# Designing a minibinder against a bacterial PAS domain-containing protein

A surface that mixes oily side chains with charged ones poses a chemical problem. Covering nonpolar atoms releases water and favors association, but covering a polar group carries a cost unless it finds a new partner. Our target, a PAS domain-containing protein from Azospirillum brasilense, offers such a mixture across a site built from helix, strand and loop.

Target sequence: MQAALRDLLSGHIENHPTFLGVKAMVRATDQLSALYTPGLTVHALTRPLERMFVTHQLEVLGSSMLPKLSGRNGEMAEQYSLPMLEGKSDVLSFSYTDRGVADPSLIVRQQMTVIPLDGLRVLATVGLPLGMSTDSSMPEPDLRLTTADDVRS

The starting design is a helical minibinder of 89 residues: DERERDAFNIALFLKNMIKSRSTGSLSKDEARGILDFILRVFKAYPEEFKDYEDEELLDFVAELAKNGDEEARELYEEIIEIFERIRRR

Backbone model:
Amino acid sequence: MQAALRDLLSGHIENHPTFLGVKAMVRATDQLSALYTPGLTVHALTRPLERMFVTHQLEVLGSSMLPKLSGRNGEMAEQYSLPMLEGKSDVLSFSYTDRGVADPSLIVRQQMTVIPLDGLRVLATVGLPLGMSTDSSMPEPDLRLTTADDVRS
Amino acid sequence: DERERDAFNIALFLKNMIKSRSTGSLSKDEARGILDFILRVFKAYPEEFKDYEDEELLDFVAELAKNGDEEARELYEEIIEIFERIRRR
Repeated sequence: MQAALRDLLSGHIENHPTFLGVKAMVRATDQLSALYTPGLTVHALTRPLERMFVTHQLEVLGSSMLPKLSGRNGEMAEQYSLPMLEGKSDVLSFSYTDRGVADPSLIVRQQMTVIPLDGLRVLATVGLPLGMSTDSSMPEPDLRLTTADDVRS
Repeated sequence: DERERDAFNIALFLKNMIKSRSTGSLSKDEARGILDFILRVFKAYPEEFKDYEDEELLDFVAELAKNGDEEARELYEEIIEIFERIRRR
């Protein structure tokens, strides 16, 4: 009945054609992007995001990202990413300042979207760099659920 | 209402990914996979995608088909056909 969930439980989600398409779209961005299944299991992690998390996708693919996250990123995973994968919300959009790999303060527009896949919730994240900040303070997330009306604007 | 939310999430994902993509060296398997995904979405949510902005998406699917194999081109033709049917309804 839930083909994608069945594939996840059997360890064959990588063969699901719709999942492969979503994964390919995430990889095509080459931005601060990732694709997760429940438990924050990594299925795609772009090079910019590898740098931010100080890891390499070969070390984390097929495993939970949680042990690799600390500080703000760990807090965001516990407060937002895991609940989203568990059904608590579907869309989260906010801006934040990340210290990144280099010394610059990168301002990032983050969007996190749950994609339904035959009963499985899959989380896609996209961080778009907006520019650099000279302010060392980190902006508070502007958290809200996005509706169909928001998309039309 | 749940269908509308699911379609909204997918539409937002597509919009953001298309706008943020790099001109990539997508493999032929990846291009075909993206086309298959888009086709499946249009089949699953036809009413919810009637008003979806199509210019950027259509350009993207055409680019994928141009760089893909024979299966990708067949998927492209199905996507165009079903998209036009969706908009006429």

All structures and outcomes here are computed, and none has been tested in the laboratory.

At the start, the binder's first helix lies across the target's strands and reaches the helix carrying target Val22, Met25 and Val26. A binder loop passes target Ala28, and the binder's second helix runs along the target from Arg27 back to Pro17. Each trial makes one or more swaps in the current lead, the best design so far, and is compared with it.

## Trial 1: L14K+S22K+E30D

Together, L14K+S22K+E30D are expected to reduce affinity greatly. In the current lead, binder Leu14 in the first helix rests on target Met25, loop residue Ser22 makes a backbone hydrogen bond with target Ala28, and Glu30 in the second helix lies against target Ala24 while forming a salt bridge with Arg27.

The variant cannot be placed reliably on the target, so its contacts are unknown. Lysine may be unwelcome beside methionine, and aspartate may be too short to reach the arginine, but we cannot separate the effects. All three swaps are dropped.

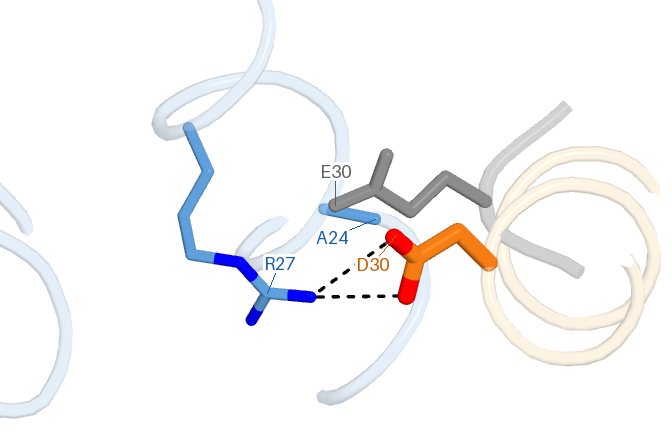
E30D beside target Ala24 and Arg27, with the old side chain in gray, the new one in orange and target residues in blue. The close-ups each come from a single predicted structure, whose polar contacts are dashed; the text goes by what most predictions agree on, which may be fewer bonds.

## Trial 2: G33D

G33D is expected to enhance affinity. Binder Gly33, in the second helix, only grazes target Gly21, whereas aspartate reaches target Leu20. Elsewhere, binder Ile10 loses contact with target Pro116.

An acid is no obvious partner for leucine, so the benefit probably comes from simply having a side chain to fill the gap. Replacing a flexible glycine may also steady the helix. The G33D variant becomes the current lead.

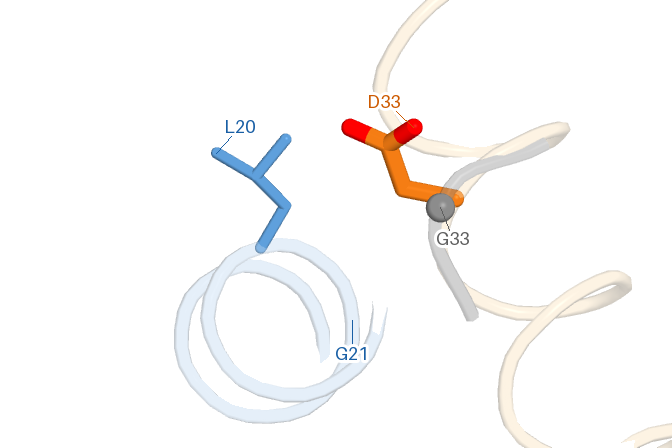
G33D with target Leu20 and Gly21.

## Trial 3: S20Y

With S20Y, affinity is expected to rise. Binder Ser20, at the end of the first helix, sits just within reach of target Thr29, Gln31, Val126 and Leu128. Tyrosine settles against Gln31 and Leu128.

This spot seems to suit a side chain with both nonpolar and polar character: the ring can cover leucine while the hydroxyl tolerates an exposed edge. Tyr20 joins Asp33 in the current lead.

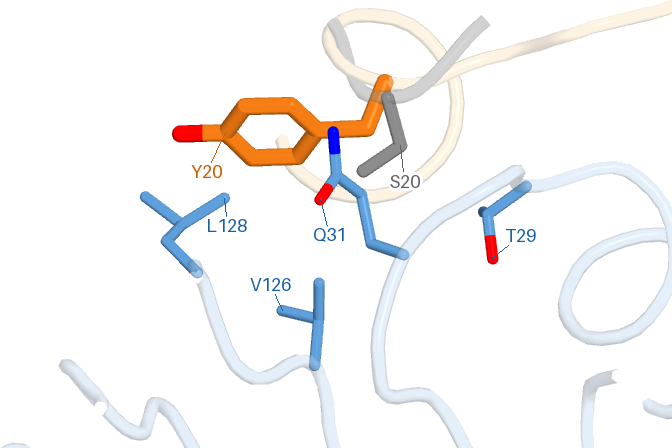
S20Y among target Thr29, Gln31, Val126 and Leu128.

## Trial 4: K28Y

K28Y is expected to leave affinity about the same. Neither lysine nor tyrosine at this position in the binder's second helix makes lasting contact with the target, although binder Ser22 now touches target Asp30. An aromatic ring presumably offers little when it has no surface to cover. The current lead keeps Lys28.

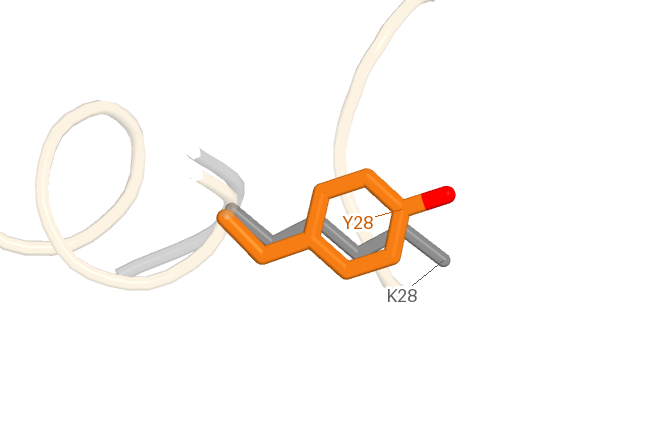
K28Y, with no target residue close enough to be drawn.

## Trial 5: D6E+L12H+S22N

The combination D6E+L12H+S22N has little expected effect on affinity. In the binder's first helix, Glu6 touches target Pro116 just as Asp6 does. Binder Leu12 lies against target Val91 and Val151, while His12 instead forms a hydrogen bond with target Thr113. In the binder's loop, Asn22 preserves the backbone bond to target Ala28 and adds contact with target Asp30.

Each swap may be harmless, or gains and losses may cancel. The current lead is unchanged.

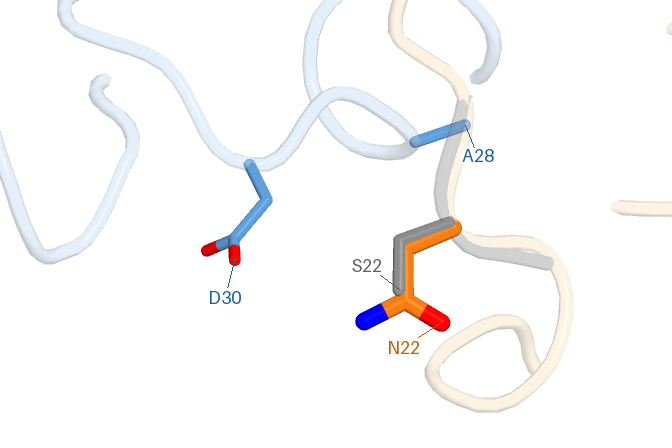
S22N, one of this trial's swaps, with target Ala28 and Asp30.

## Trial 6: S22N

On its own, S22N is also expected to make little difference to affinity. Binder Asn22 holds the same backbone hydrogen bond to target Ala28 as serine, which makes sense because that bond uses no side-chain atoms. The contact with target Asp30 does not recur, and binder Phe8 loses touch with target Arg152. The current lead retains Ser22.

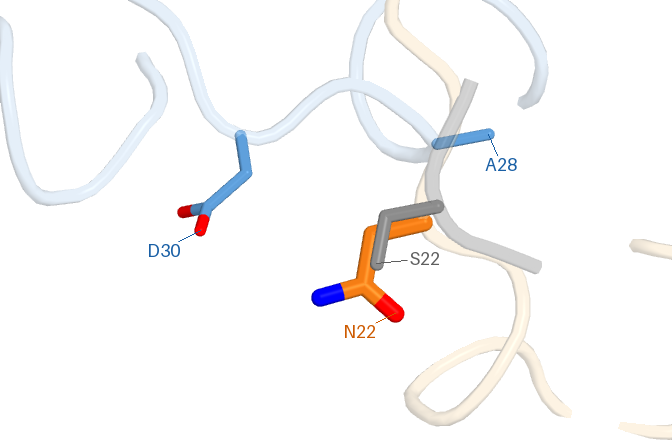
S22N near target Ala28 and Asp30.

## Trial 7: F8K

Expected affinity holds roughly steady with F8K. Binder Phe8, in the first helix, lies against target Ala148, Val151 and Arg152. Lys8 gives up the first two, stays against Arg152 and makes a hydrogen bond with it that involves the backbone.

Since an aromatic ring can be exchanged for a charge, this looks like a forgiving edge of the interface. The swap is not carried forward.

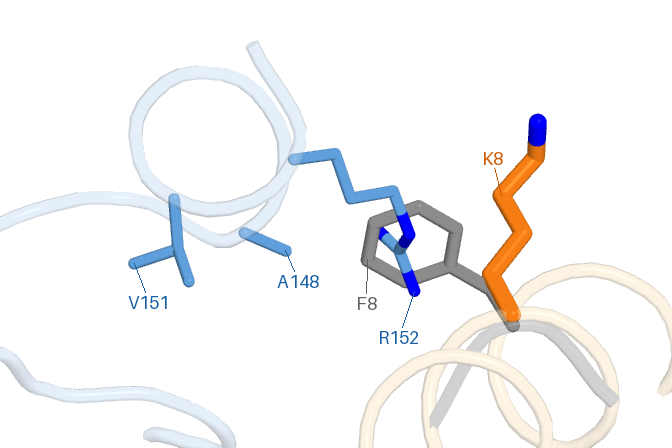
F8K beside target Ala148, Val151 and Arg152.

## Trial 8: L12P

L12P is expected to reduce affinity sharply. Binder Leu12 contacts target Val91 and Val151, but proline has no lasting partner. Losses spread along the binder's first helix: Asp6 leaves target Pro116, Phe8 leaves target Arg152, and Asn9 loses a hydrogen bond to target Asp90.

The variant with histidine here also gives up the valine contacts without a net penalty, so the likelier culprit is the backbone. Proline lacks the amide hydrogen that a helix needs and tends to kink it. Leu12 stays.

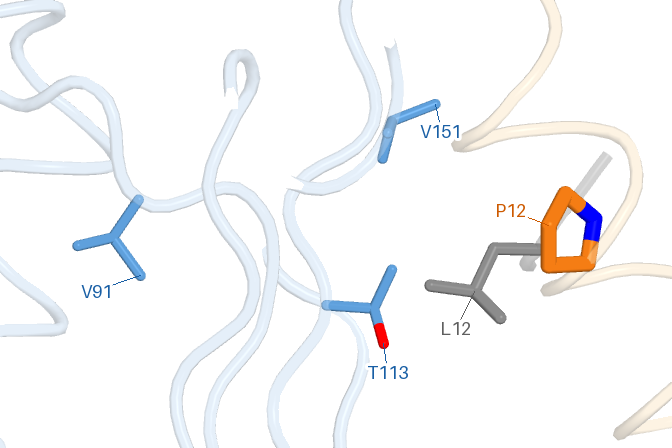
L12P with target Val91, Thr113 and Val151.

## Trial 9: L14I

For L14I, the expectation is essentially unchanged affinity. Both isomers rest on target Met25 from the binder's first helix. Around that same methionine, binder Ile18 gains contact while binder Phe60 loses it. A flexible methionine can plausibly accommodate either branching pattern. The current lead keeps Leu14.

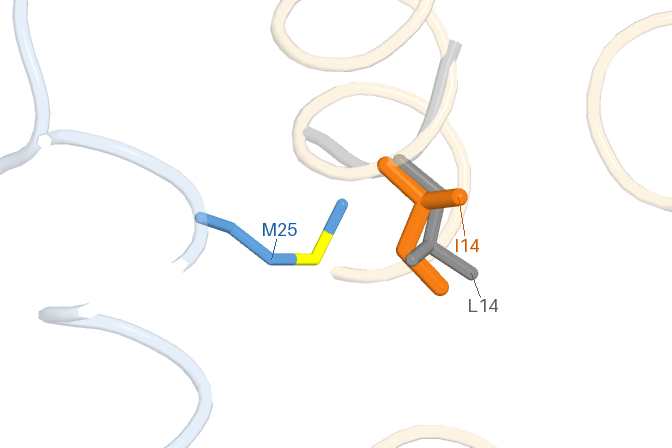
L14I next to target Met25.

## Trial 10: S22N+S25K+F60Y

S22N+S25K+F60Y is expected to enhance affinity. Binder Asn22 retains the backbone bond to target Ala28 and now both touches and hydrogen-bonds to target Asp30. Binder Lys25, in the same loop, has no lasting target contact, just like the serine it replaces. In the third helix, binder Tyr60 rests on target Met25 as phenylalanine does. Meanwhile, binder Phe8 loses target Ala148 and Arg152, and binder Asn9 loses its bond to target Asp90.

An amide is a good donor for a carboxylate, so the new bond is a tempting explanation. However, S22N alone is neutral and the other swaps are not tested singly, so the credit belongs to the set. All three enter the current lead.

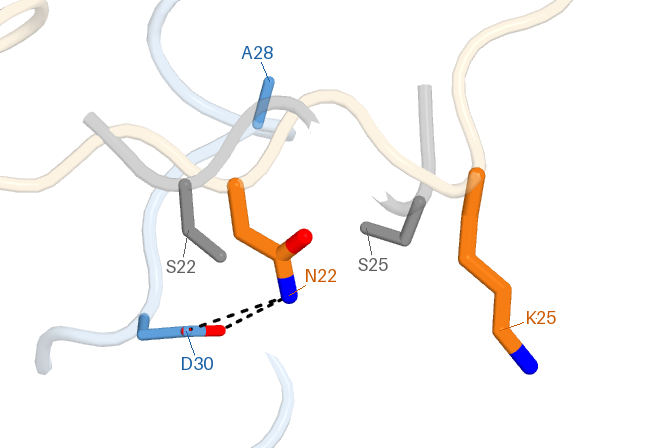
S22N and S25K with target Ala28 and Asp30.

## Trial 11: L12M+Y20W+Y60E

A large drop in affinity is expected from L12M+Y20W+Y60E. Binder Leu12 now sits against target Thr113, which methionine only brushes. Binder Tyr20 spans target Gln31, Val126 and Leu128, whereas tryptophan keeps only Gln31. Binder Glu60 loses the contact Tyr60 has with target Met25, and binder Asn22 loses its hydrogen bond to target Asp30.

The larger ring seems to fit less well, and glutamate is a poor cover for methionine. Any of these changes could contribute, and none is kept.

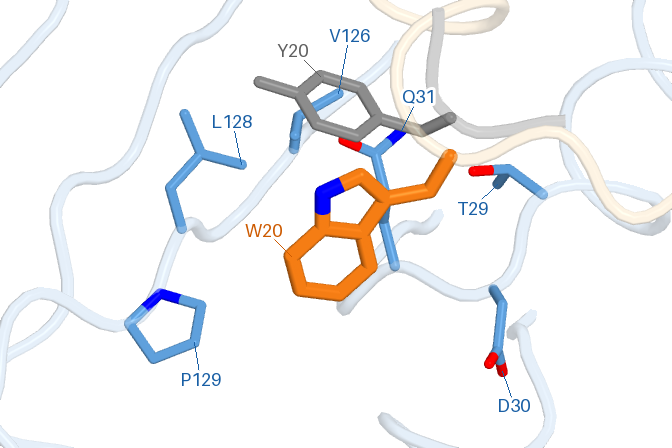
Y20W with target Thr29, Asp30, Gln31, Val126, Leu128 and Pro129.

## Trial 12: M17L+I18Y+N22D

M17L+I18Y+N22D is expected to lower affinity substantially. In the first helix, binder Met17 reaches target Met25, Val26 and Thr29, while leucine reaches only Met25. Binder Ile18 skims that methionine, and tyrosine makes no lasting contact. Binder Asp22 keeps the backbone bond to target Ala28 but loses the interactions with target Asp30. Binder Phe13 also parts from target Val26.

Leucine's shorter reach and repulsion between the two aspartates are both plausible causes, though neither is isolated. The current lead stands.

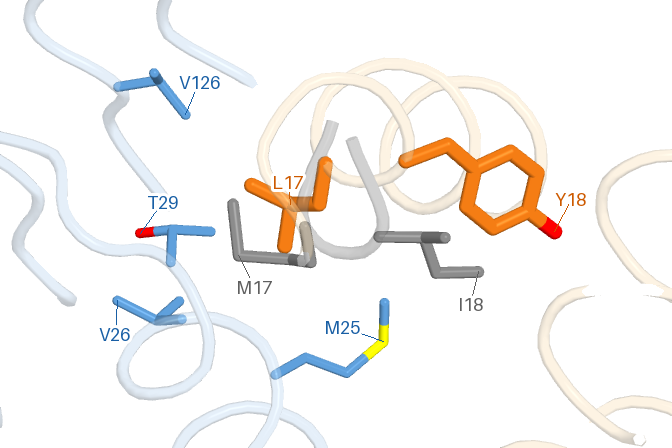
M17L and I18Y with target Met25, Val26, Thr29 and Val126.

## Trial 13: E30Q

E30Q is expected to reduce affinity by a wide margin. Binder Glu30 lies against target Ala24 and pairs with Arg27, while glutamine is only in glancing contact with either. The binder's Ile10, Tyr20 and Asp33 lose target Pro116, Gln31 and Leu20, respectively. Binder Phe8, Asn9 and Leu12 regain contacts with target Ala148, Asp90 and Val91, but these evidently do not compensate.

Glutamine has nearly the shape of glutamate without its charge, which suggests that the salt bridge helps seat the whole binder. Glu30 stays.

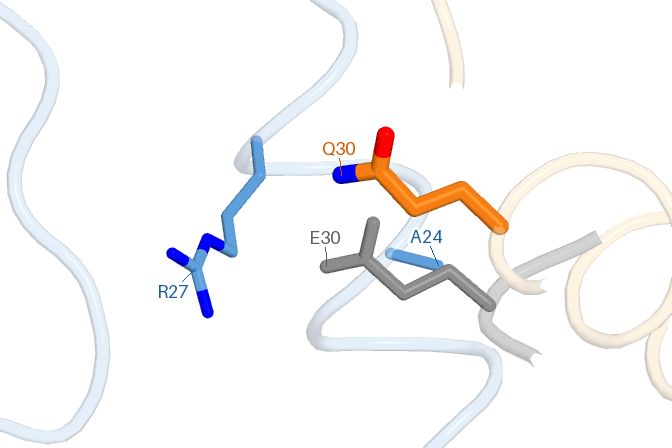
E30Q beside target Ala24 and Arg27.

## Trial 14: R5V+F8W+R40M

With R5V+F8W+R40M, expected affinity falls steeply. In the binder's first helix, Arg5 lies along target Leu92, a contact valine loses, and Phe8 touches target Thr146 and Val151, of which tryptophan keeps only Val151. In the second helix, binder Arg40 rests on target Pro17, while methionine meets Thr18 instead.

The binder as a whole shifts on the target, making blame hard to assign. Arginine's long carbon chain can itself cover nonpolar surface, so a greasier replacement need not fit better. These swaps are dropped.

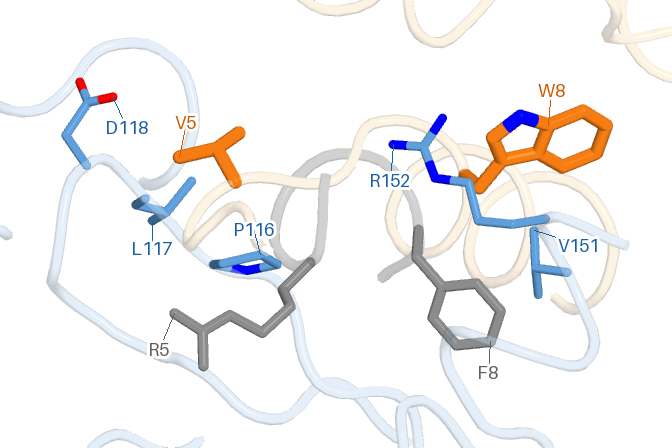
R5V and F8W with target Pro116, Leu117, Asp118, Val151 and Arg152, the old binder laid onto the new pose.

## Trial 15: F13D

F13D is expected to reduce affinity severely. From the first helix, binder Phe13 nestles among target Val22, Met25, Val26, Ile115 and Ala124, where helix meets strands. With aspartate, no trustworthy placement of the binder emerges.

The likely reason is twofold: the swap empties a hydrophobic pocket and introduces a charge with no partner there. Phe13 stays.

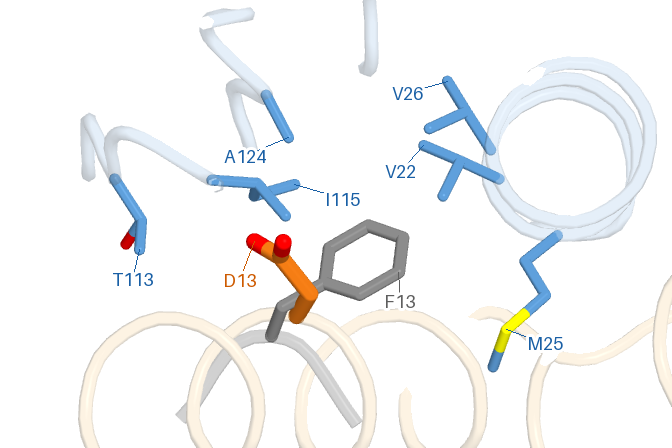
F13D among target Val22, Met25, Val26, Thr113, Ile115 and Ala124, the variant laid onto the earlier design's pose.

## The final design

The best design overall comes from trial 10 and carries S20Y+S22N+S25K+G33D+F60Y. Its interface is predicted with confidence, and its affinity is expected to be much higher than that of the starting design.

Final sequence: DERERDAFNIALFLKNMIKYRNTGKLSKDEARDILDFILRVFKAYPEEFKDYEDEELLDYVAELAKNGDEEARELYEEIIEIFERIRRR

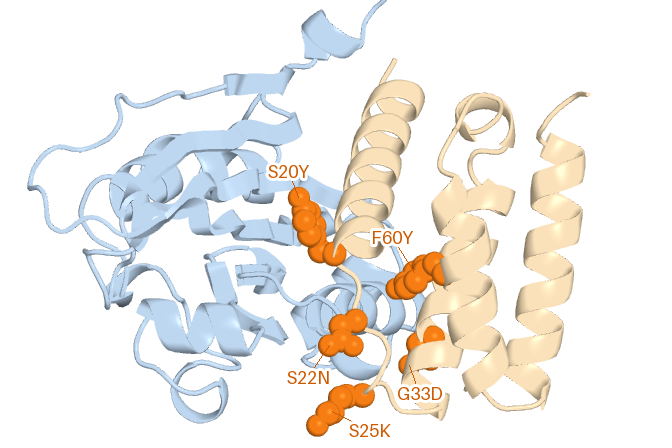
The final complex, with the target in pale blue, the binder in pale orange and side chains that differ from the start as orange spheres.

## What this target wants from a binder

The predictions favor a nonpolar center. Binder Phe13 fills the pocket between the target's helix and strands, while binder Leu14, Met17, Ile34, Phe37 and Tyr60 gather around target Met25. Isoleucine serves as well as leucine at position 14. The case for the other residues around Met25 rests on contacts or combined swaps.

At the rim, the predictions favor glutamate at binder position 30 facing target Arg27, tyrosine at 20 against target Gln31 and Leu128, and aspartate over glycine at 33 beside target Leu20. The binder's loop holds target Ala28 through its backbone, with Asn22 favored only in company with Lys25 and Tyr60. Binder position 8 tolerates lysine, and a ring at position 28 adds nothing evident.

The clearest things to avoid are an acid in place of binder Phe13, loss of the charge on binder Glu30, and proline at position 12 in the binder's first helix.